# Fitting a minibinder to an Acinetobacter integrase

How does a small protein meet a surface that offers charged arginines right beside exposed leucine and phenylalanine side chains? Charges need polar partners or water, while greasy groups prefer to be covered. That was the problem posed by this site on an Acinetobacter integrase. All the structures and binding effects I describe were computed, and none was measured.

Here is the target: MTNLPNQSAKNKLLEQKRQQSYQSWHEPALKTLADLLKERKENLKKRNHDENQAAVTRDELMQALVDEHGVHGINLHHAGVIISSLYRSKLIRYLGSFIQIMDEGESQ

And here is the 68-residue starting binder: QKISVDELLEYVSRAKSSDEVARDVVNFVRDNGILTDDLMARVKAVSGFSDEEIKILKYLGEDILYPQ

Predicted complex (target, then binder):
């Protein structure tokens, strides 16, 4: 006979499942961001600009996430939450108002 | 073609966030096809963006005007 969880334990479990759901989007979202940054770095190189200046706006990343993952139910609200989750997990950084992937060596 | 430079600068001066500034400028460049050093200097003056942010914003505008 399984024990019924109390309300506090049930709320904690639901929050843990919600966090796991967004964390499962980290890898696909970083790939989307990396593809955007790769294209921007290539364009900067063509114009003899510093590739380290490659960055994207939050709006660009949100739209790219919706465009690429909308078939899996990702809307603009979900994209914003995913971006916030990436930031809290130190997978992206802000350069002012612009987004870059955190340094490649950090997650060794 | 949608708004003038002066109208853009008014929107930028009233912007409530850095994301809004970036959006307004990118949309202006897309709609009007205008990207000059004078424009970027004027955007800096009213936005408070750093030189680094202005450089990135200019590069985003270049990608819009010269797509690959």

The binder's fourth helix made most of the contacts. Its Ile56, Leu57 and Leu60 gathered around target Phe98, while its Asp63 paired with target Arg40 and Arg47. At each step, a script mutated the best binder so far, which I call the template.

## Serine 18 to glycine, lysine 55 to arginine, tyrosine 59 to asparagine

These three mutations together scored far below the starting design. Binder Tyr59 had rested against target Leu44, His49 and Gln53, Ser18 had touched target Ser97, and Lys55 had grazed target Gln53. The variant could not be placed reliably. Losing the aromatic ring may have mattered, but it was not tested alone.

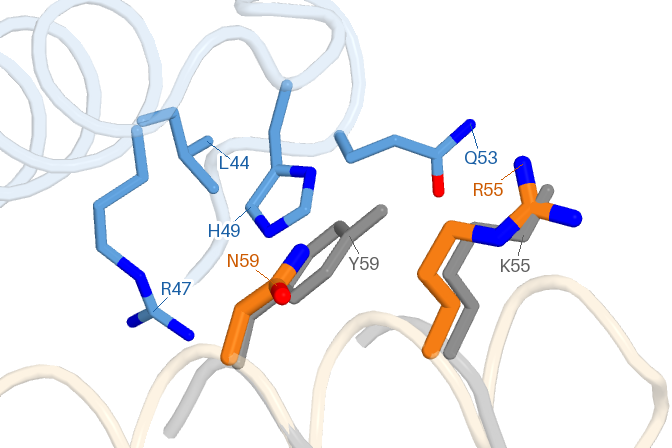
Tyrosine 59 to asparagine and lysine 55 to arginine, with old side chains gray, new ones orange, and target Leu44, Arg47, His49 and Gln53 blue. Each close-up shows one of several predicted models, with close polar atoms joined by dashes; the text follows the consensus of the predictions, so the two can differ.

## Leucine 60 to alanine

Trimming leucine 60 to alanine was predicted to destabilize the complex severely. The leucine had reached both Arg40 and Phe98 of the target, and without it no trustworthy binding arrangement emerged. A lone methyl group was probably too small to fill that space.

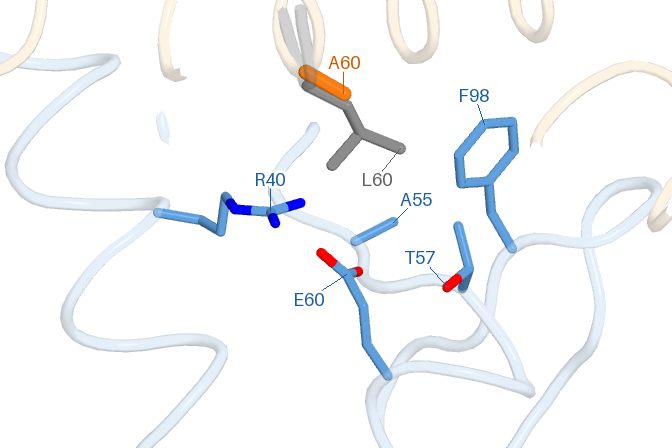
Leucine 60 to alanine, beside target Arg40 and Phe98.

## Leucine 60 to isoleucine

Changing leucine 60 to isoleucine ranked far higher, and this variant became the template. Isoleucine met the same target residues, Arg40 and Phe98. Elsewhere, binder Arg23 gained contact with target Asp59, and binder Ile56 let go of target Ala55.

Those contacts hardly explain so large a gain. Notice, though, that isoleucine has leucine's size but branches closer to the backbone, so my inference is that its shape fitted better.

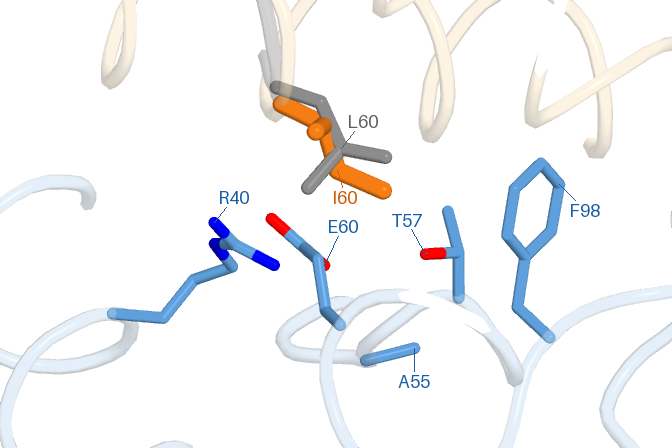
Leucine 60 to isoleucine, beside target Arg40 and Phe98.

## Isoleucine 56 to tyrosine

With isoleucine 56 changed to tyrosine, the design was expected to be a much weaker binder. Tyrosine kept the contacts with target Leu95 and Phe98 and added target Gln53 and Ala55. New hydrogen bonds appeared nearby, although binder Glu52 lost target Leu95. Touching more of the target did not help, perhaps because the bulky ring disturbed a close fit.

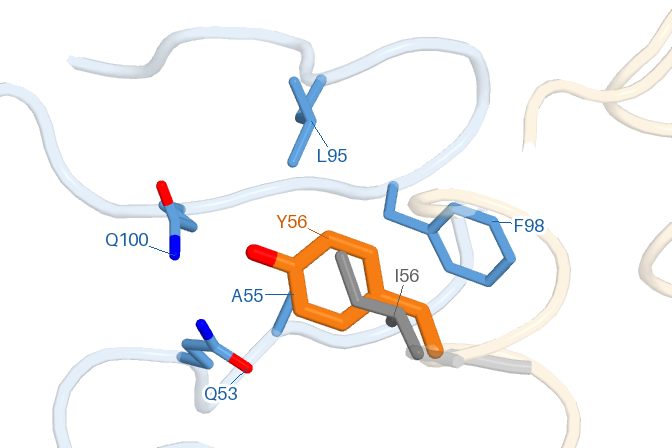
Isoleucine 56 to tyrosine, among target Gln53, Ala55, Leu95 and Phe98.

## Serine 18 to glycine, aspartate 37 to glutamate, tyrosine 59 to asparagine

This combination ranked far lower than the template, and its position on the target was uncertain. Binder Asp37, in the third helix, had no lasting target contact, and Ser18 had only brushed target Ser97. Asparagine probably could not cover target Leu44 and His49 as Tyr59 had, but once again the glycine came with it.

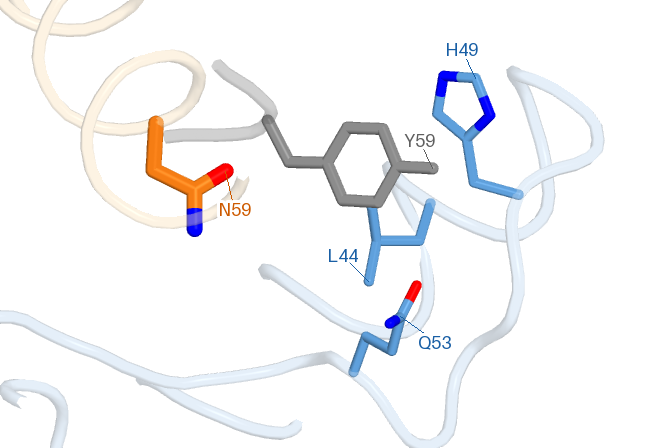
Tyrosine 59 to asparagine, overlaid on the template's pose near target Leu44, His49 and Gln53.

## Aspartate 19 to arginine, isoleucine 60 to threonine, aspartate 63 to tryptophan

Together, these mutations were predicted to destabilize the complex greatly, leaving no dependable model of it. Each was a plausible culprit. Arg19 put a positive charge where aspartate had met target Arg58. Thr60 brought a hydroxyl to a position facing target Phe98, and Trp63 removed the carboxylate that had bridged target Arg40 and Arg47.

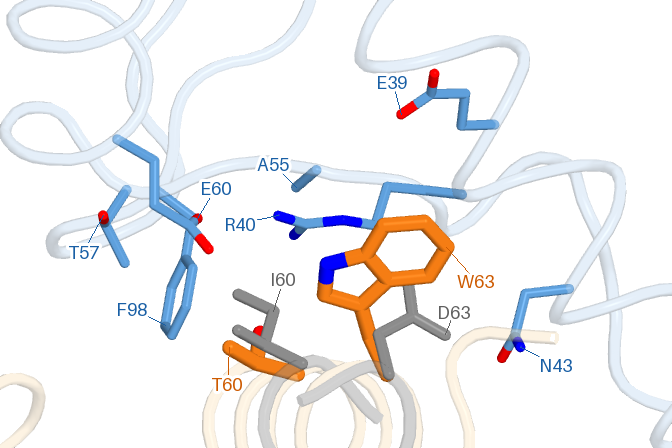
Aspartate 63 to tryptophan and isoleucine 60 to threonine, near target Arg40, Asn43 and Phe98.

## Serine 18 to glycine

On its own, serine 18 to glycine scored far below the template, with no reliable placement. The serine, in the second helix, had scarcely touched target Ser97, so the contacts do not explain this. Glycine can loosen a helix, though its cost may depend on the surrounding sequence. This also means we cannot simply blame Asn59 for the earlier losses.

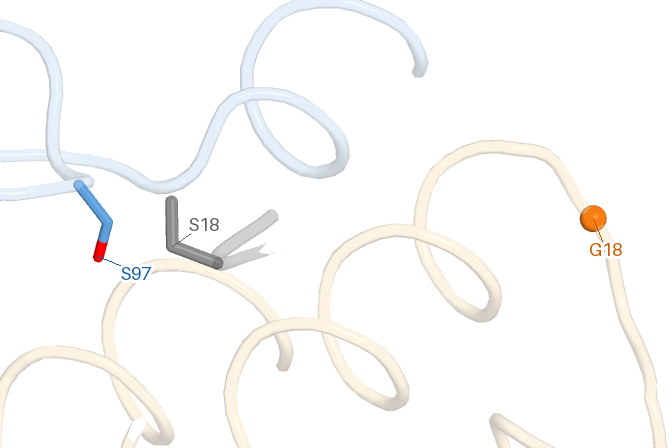
Serine 18 to glycine, overlaid on the template's pose beside target Ser97.

## Phenylalanine 49 to threonine, isoleucine 56 to arginine, aspartate 63 to proline

A much weaker binder was expected from this trio, and no convincing complex emerged. Binder Phe49 had lightly touched target Ser97 and Phe98, while Ile56 had covered target Leu95 and Phe98, an awkward home for a charge. Proline also removed Asp63's salt bridges to the target arginines. Any of these could have contributed.

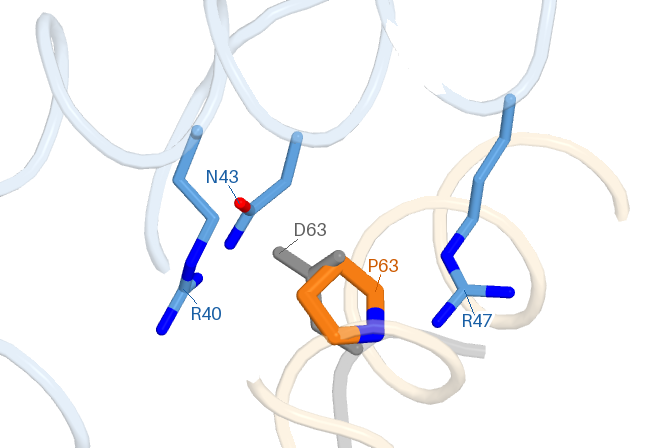
Aspartate 63 to proline, near target Arg40, Asn43 and Arg47.

## Alanine 22 to glutamine, tyrosine 59 to threonine, glutamate 62 to aspartate

The variant with these mutations ranked far lower and could not be positioned with confidence. Binder Ala22 had sat against target Thr57 and Phe98, where glutamine may have fitted poorly. Thr59 lacked the ring that had covered target Leu44, and the shorter Asp62 may have missed glutamate's hydrogen bond to target His49.

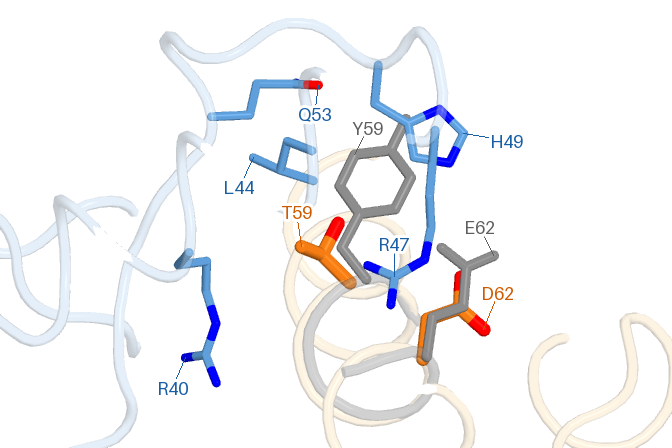
Tyrosine 59 to threonine and glutamate 62 to aspartate, overlaid on the template's pose near target Leu44, Arg47 and His49.

## Serine 18 to glycine, lysine 55 to arginine, glutamine 68 to asparagine

This step scored far below the template, with the binding geometry unresolved. The original binder residues had only skimmed target Ser97, Gln53 and Lys46, respectively. Since Gly18 alone had produced a large drop, we learned little about its two conservative companions.

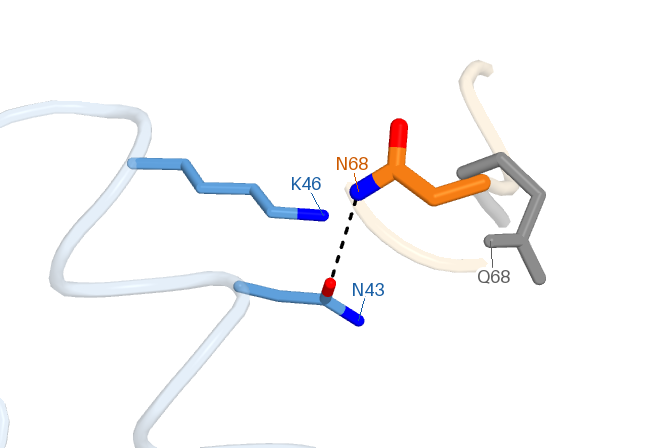
Glutamine 68 to asparagine, near target Asn43 and Lys46.

## Serine 18 to glycine, glycine 33 to arginine, glutamate 52 to leucine

Combining these mutations was predicted to destabilize the complex sharply. Binder Gly33 lay in a loop without steady target contact, and Glu52 had leaned on target Leu95. Leucine would seem a reasonable partner there, but in the company of Gly18 and Arg33 it yielded no credible structure to inspect.

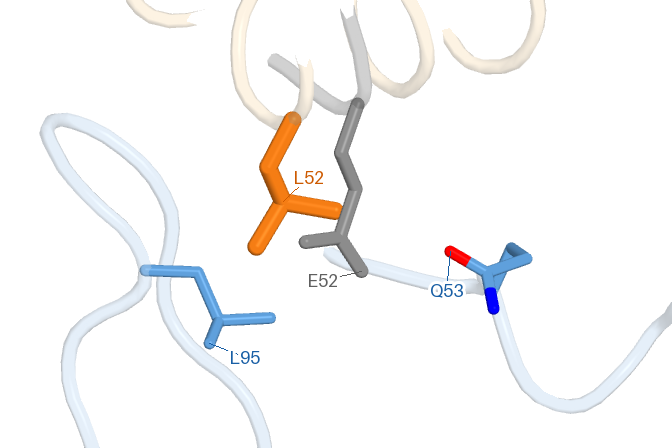
Glutamate 52 to leucine, near target Gln53 and Leu95.

## Leucine 57 to lysine

Leucine 57 to lysine was expected to give a far weaker binder. The leucine had pressed against target Phe98, and the variant found no well-defined seat. Burying lysine's charge beside that ring would probably have cost it favorable contact with water.

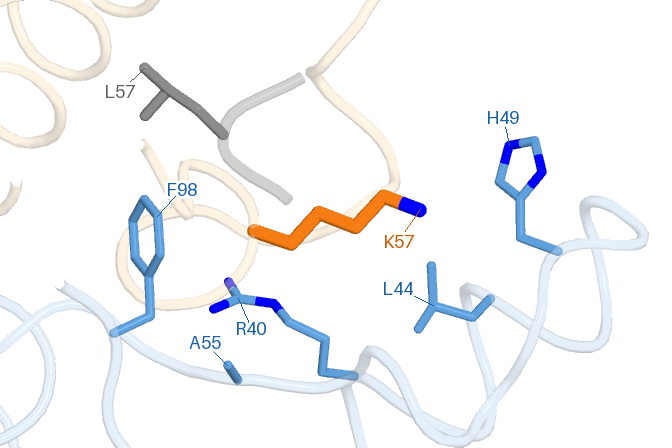
Leucine 57 to lysine, overlaid on the template's pose with target Arg40 and Phe98.

## Tyrosine 11 to arginine, serine 18 to glycine, glutamate 52 to leucine

This set scored above the template and replaced it, so all three mutations went forward alongside Ile60. Binder Leu52 kept the contact with target Leu95 and added target Gln53, which binder Tyr59 released. Binder Phe49 settled against target Ser97, while Gly18 only grazed it.

Here is the puzzle. Gly18 and Leu52 had fared badly with Arg33, yet did well with Arg11, a first-helix residue with no steady target contact. Leucine may have improved the packing, but the contacts do not explain that reversal.

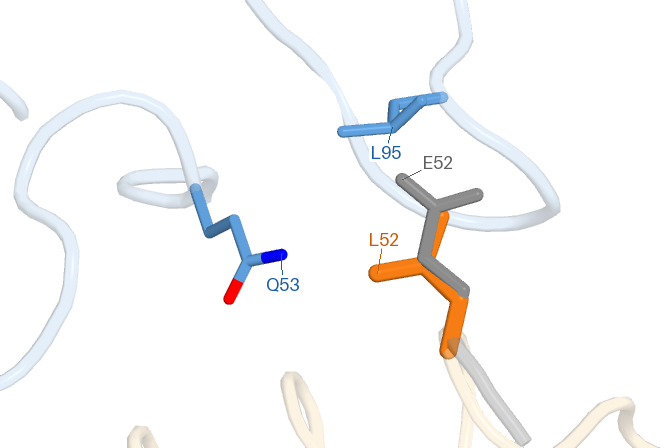
Glutamate 52 to leucine, beside target Gln53 and Leu95.

## Phenylalanine 49 to serine

Phenylalanine 49 to serine ranked far lower than the new template. From a binder loop, the ring had covered target Ser97 and Phe98, and without it the placement became unreliable. Small, polar serine presumably could not supply that packing.

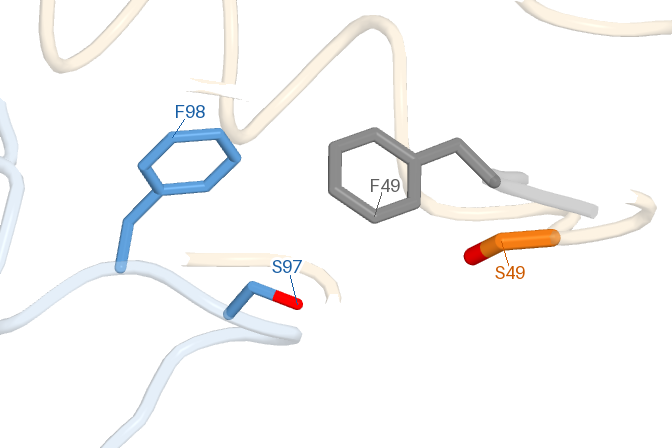
Phenylalanine 49 to serine, overlaid on the template's pose beside target Ser97 and Phe98.

## Aspartate 19 to lysine, isoleucine 60 to glutamine, glutamate 62 to aspartate

These mutations were predicted to destabilize the complex heavily, and no clear binding mode remained. Binder Lys19 may have repelled target Arg58, Gln60 put an amide where isoleucine had met target Phe98, and Asp62 shortened the reach toward target His49. Their effects could not be separated.

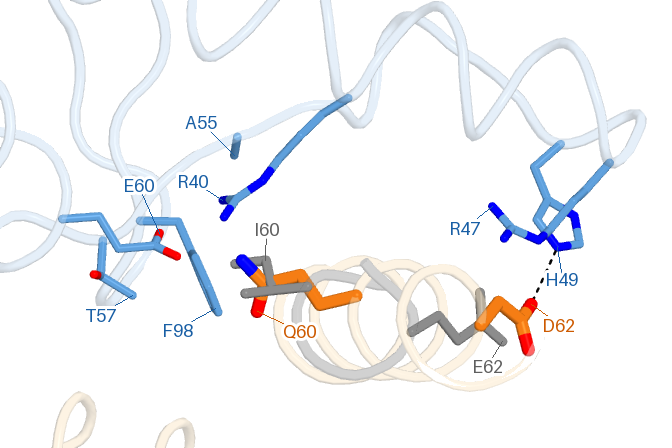
Isoleucine 60 to glutamine and glutamate 62 to aspartate, near target Arg40, Arg47, His49 and Phe98.

## Aspartate 19 to tryptophan, tyrosine 59 to methionine, glutamine 68 to arginine

The resulting design scored far below the template. Binder Trp19 kept target Arg58 and added target Tyr94 and Ser97, while binder Phe49 lost its hold on that serine. Met59 still met target Leu44 and His49, and Arg68 stayed peripheral. The contacts gave no clear cause, although removing an acid and adding a base may have suited this arginine-rich site poorly.

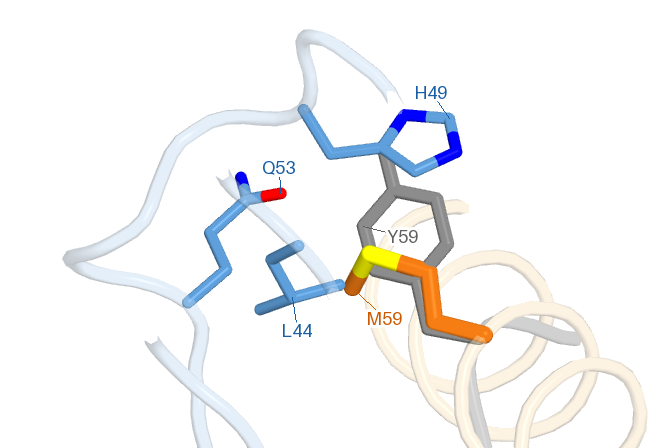
Tyrosine 59 to methionine, near target Leu44, His49 and Gln53.

## Glutamate 53 to arginine

Reversing a charge, glutamate 53 to arginine, was expected to make a much weaker binder. The glutamate had lain against target Gly96 and Phe98 and hydrogen-bonded to target Ser97, including its backbone. The variant had no secure placement, plausibly because arginine is longer and donates hydrogen bonds where glutamate accepts them.

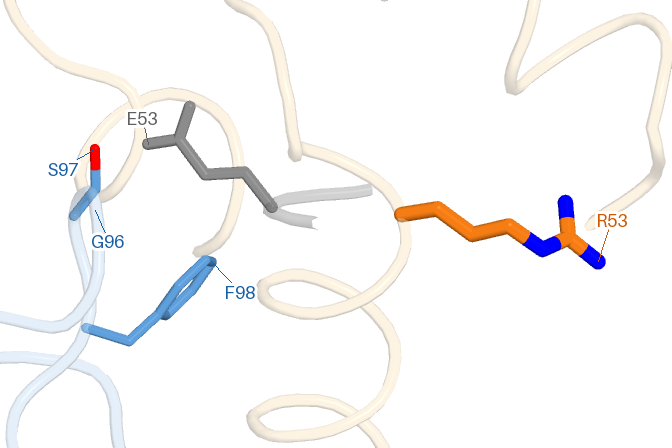
Glutamate 53 to arginine, overlaid on the template's pose beside target Gly96, Ser97 and Phe98.

## Alanine 22 to methionine, leucine 52 to glutamine, aspartate 63 to proline

This trio ranked lower than the template, though less drastically than the other losses. Binder Pro63 still touched target Asn43 and Arg47, but aspartate's salt bridges and hydrogen bond were gone. Gln52 only brushed target Gln53 and Leu95, and Met22 kept target Thr57 while exchanging target Phe98 for Glu60. The modelled complex thus survived without those salt bridges, although their loss probably contributed to the drop.

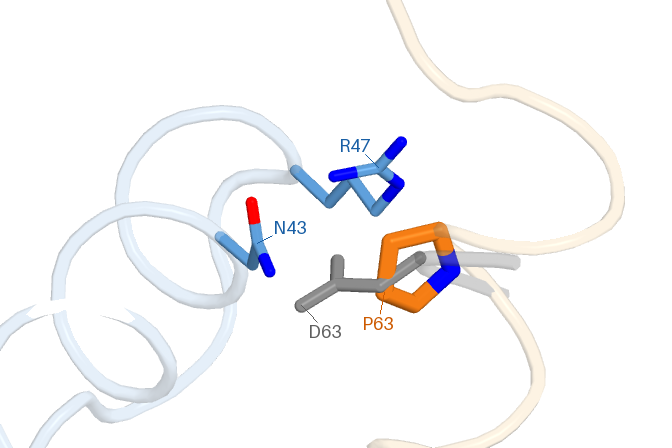
Aspartate 63 to proline, with the old binder overlaid on the new pose near target Asn43 and Arg47.

## Phenylalanine 49 to leucine, leucine 52 to tyrosine, leucine 57 to valine

With these mutations, the design scored far below the template. Binder Tyr52 added a hydrogen bond to the backbone of target Gln53, and Val57 still touched target Phe98. But Leu49 lost phenylalanine's target contacts, and binder Ile56 parted from target Leu95. New hydrogen bonds, here and elsewhere, apparently did not repay the lost packing.

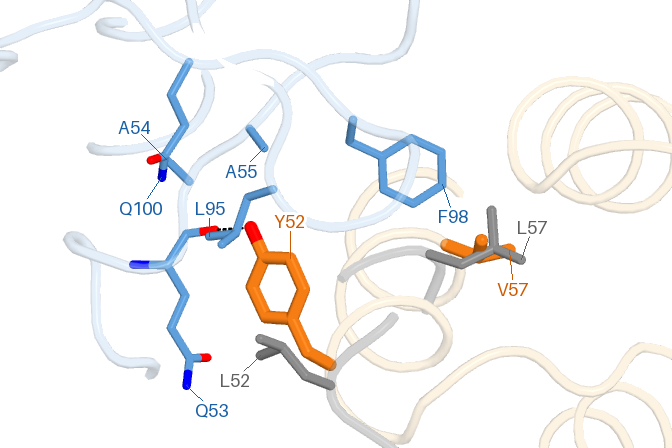
Leucine 52 to tyrosine and leucine 57 to valine, near target Gln53, Leu95 and Phe98.

## What this target wants from a binder

The best design carried tyrosine 11 to arginine, serine 18 to glycine, glutamate 52 to leucine and leucine 60 to isoleucine. It ranked far higher than the start, with a confidently predicted interface.

Here is its sequence: QKISVDELLERVSRAKSGDEVARDVVNFVRDNGILTDDLMARVKAVSGFSDLEIKILKYIGEDILYPQ

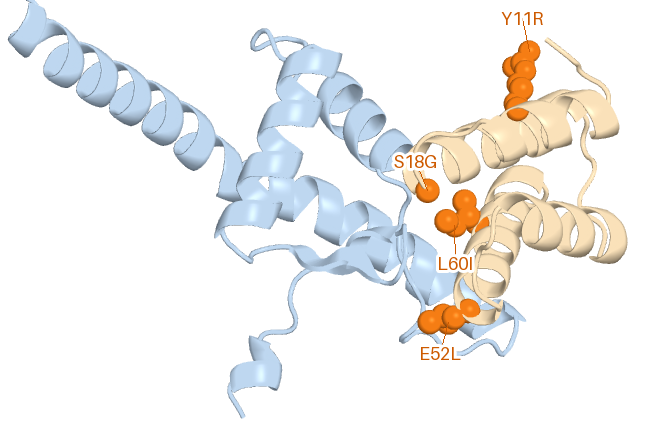
The whole final complex, with the target pale blue, the binder pale orange and side chains that differ from the start as orange spheres.

So what should you take away? The predictions favored a snug hydrophobic collar around target Phe98, built from binder Ala22, Phe49, Ile56, Leu57 and Ile60. Single mutations gave the clearest evidence: isoleucine over leucine or alanine at 60, and no serine at 49, tyrosine at 56 or lysine at 57.

Around that collar, they favored binder Glu53 hydrogen-bonding to target Ser97. With less certainty, because the mutations came in groups, they favored binder Asp63 between target Arg40 and Arg47, Glu62 at target His49, Asp19 near target Arg58, Tyr59 over target Leu44, and Leu52 beside target Leu95. Gly18 was tolerated only alongside both Arg11 and Leu52, so I would not borrow it alone.

Above all, the predictions argued against shrinking, crowding or charging the collar, and against turning the binder's interface acids into bases.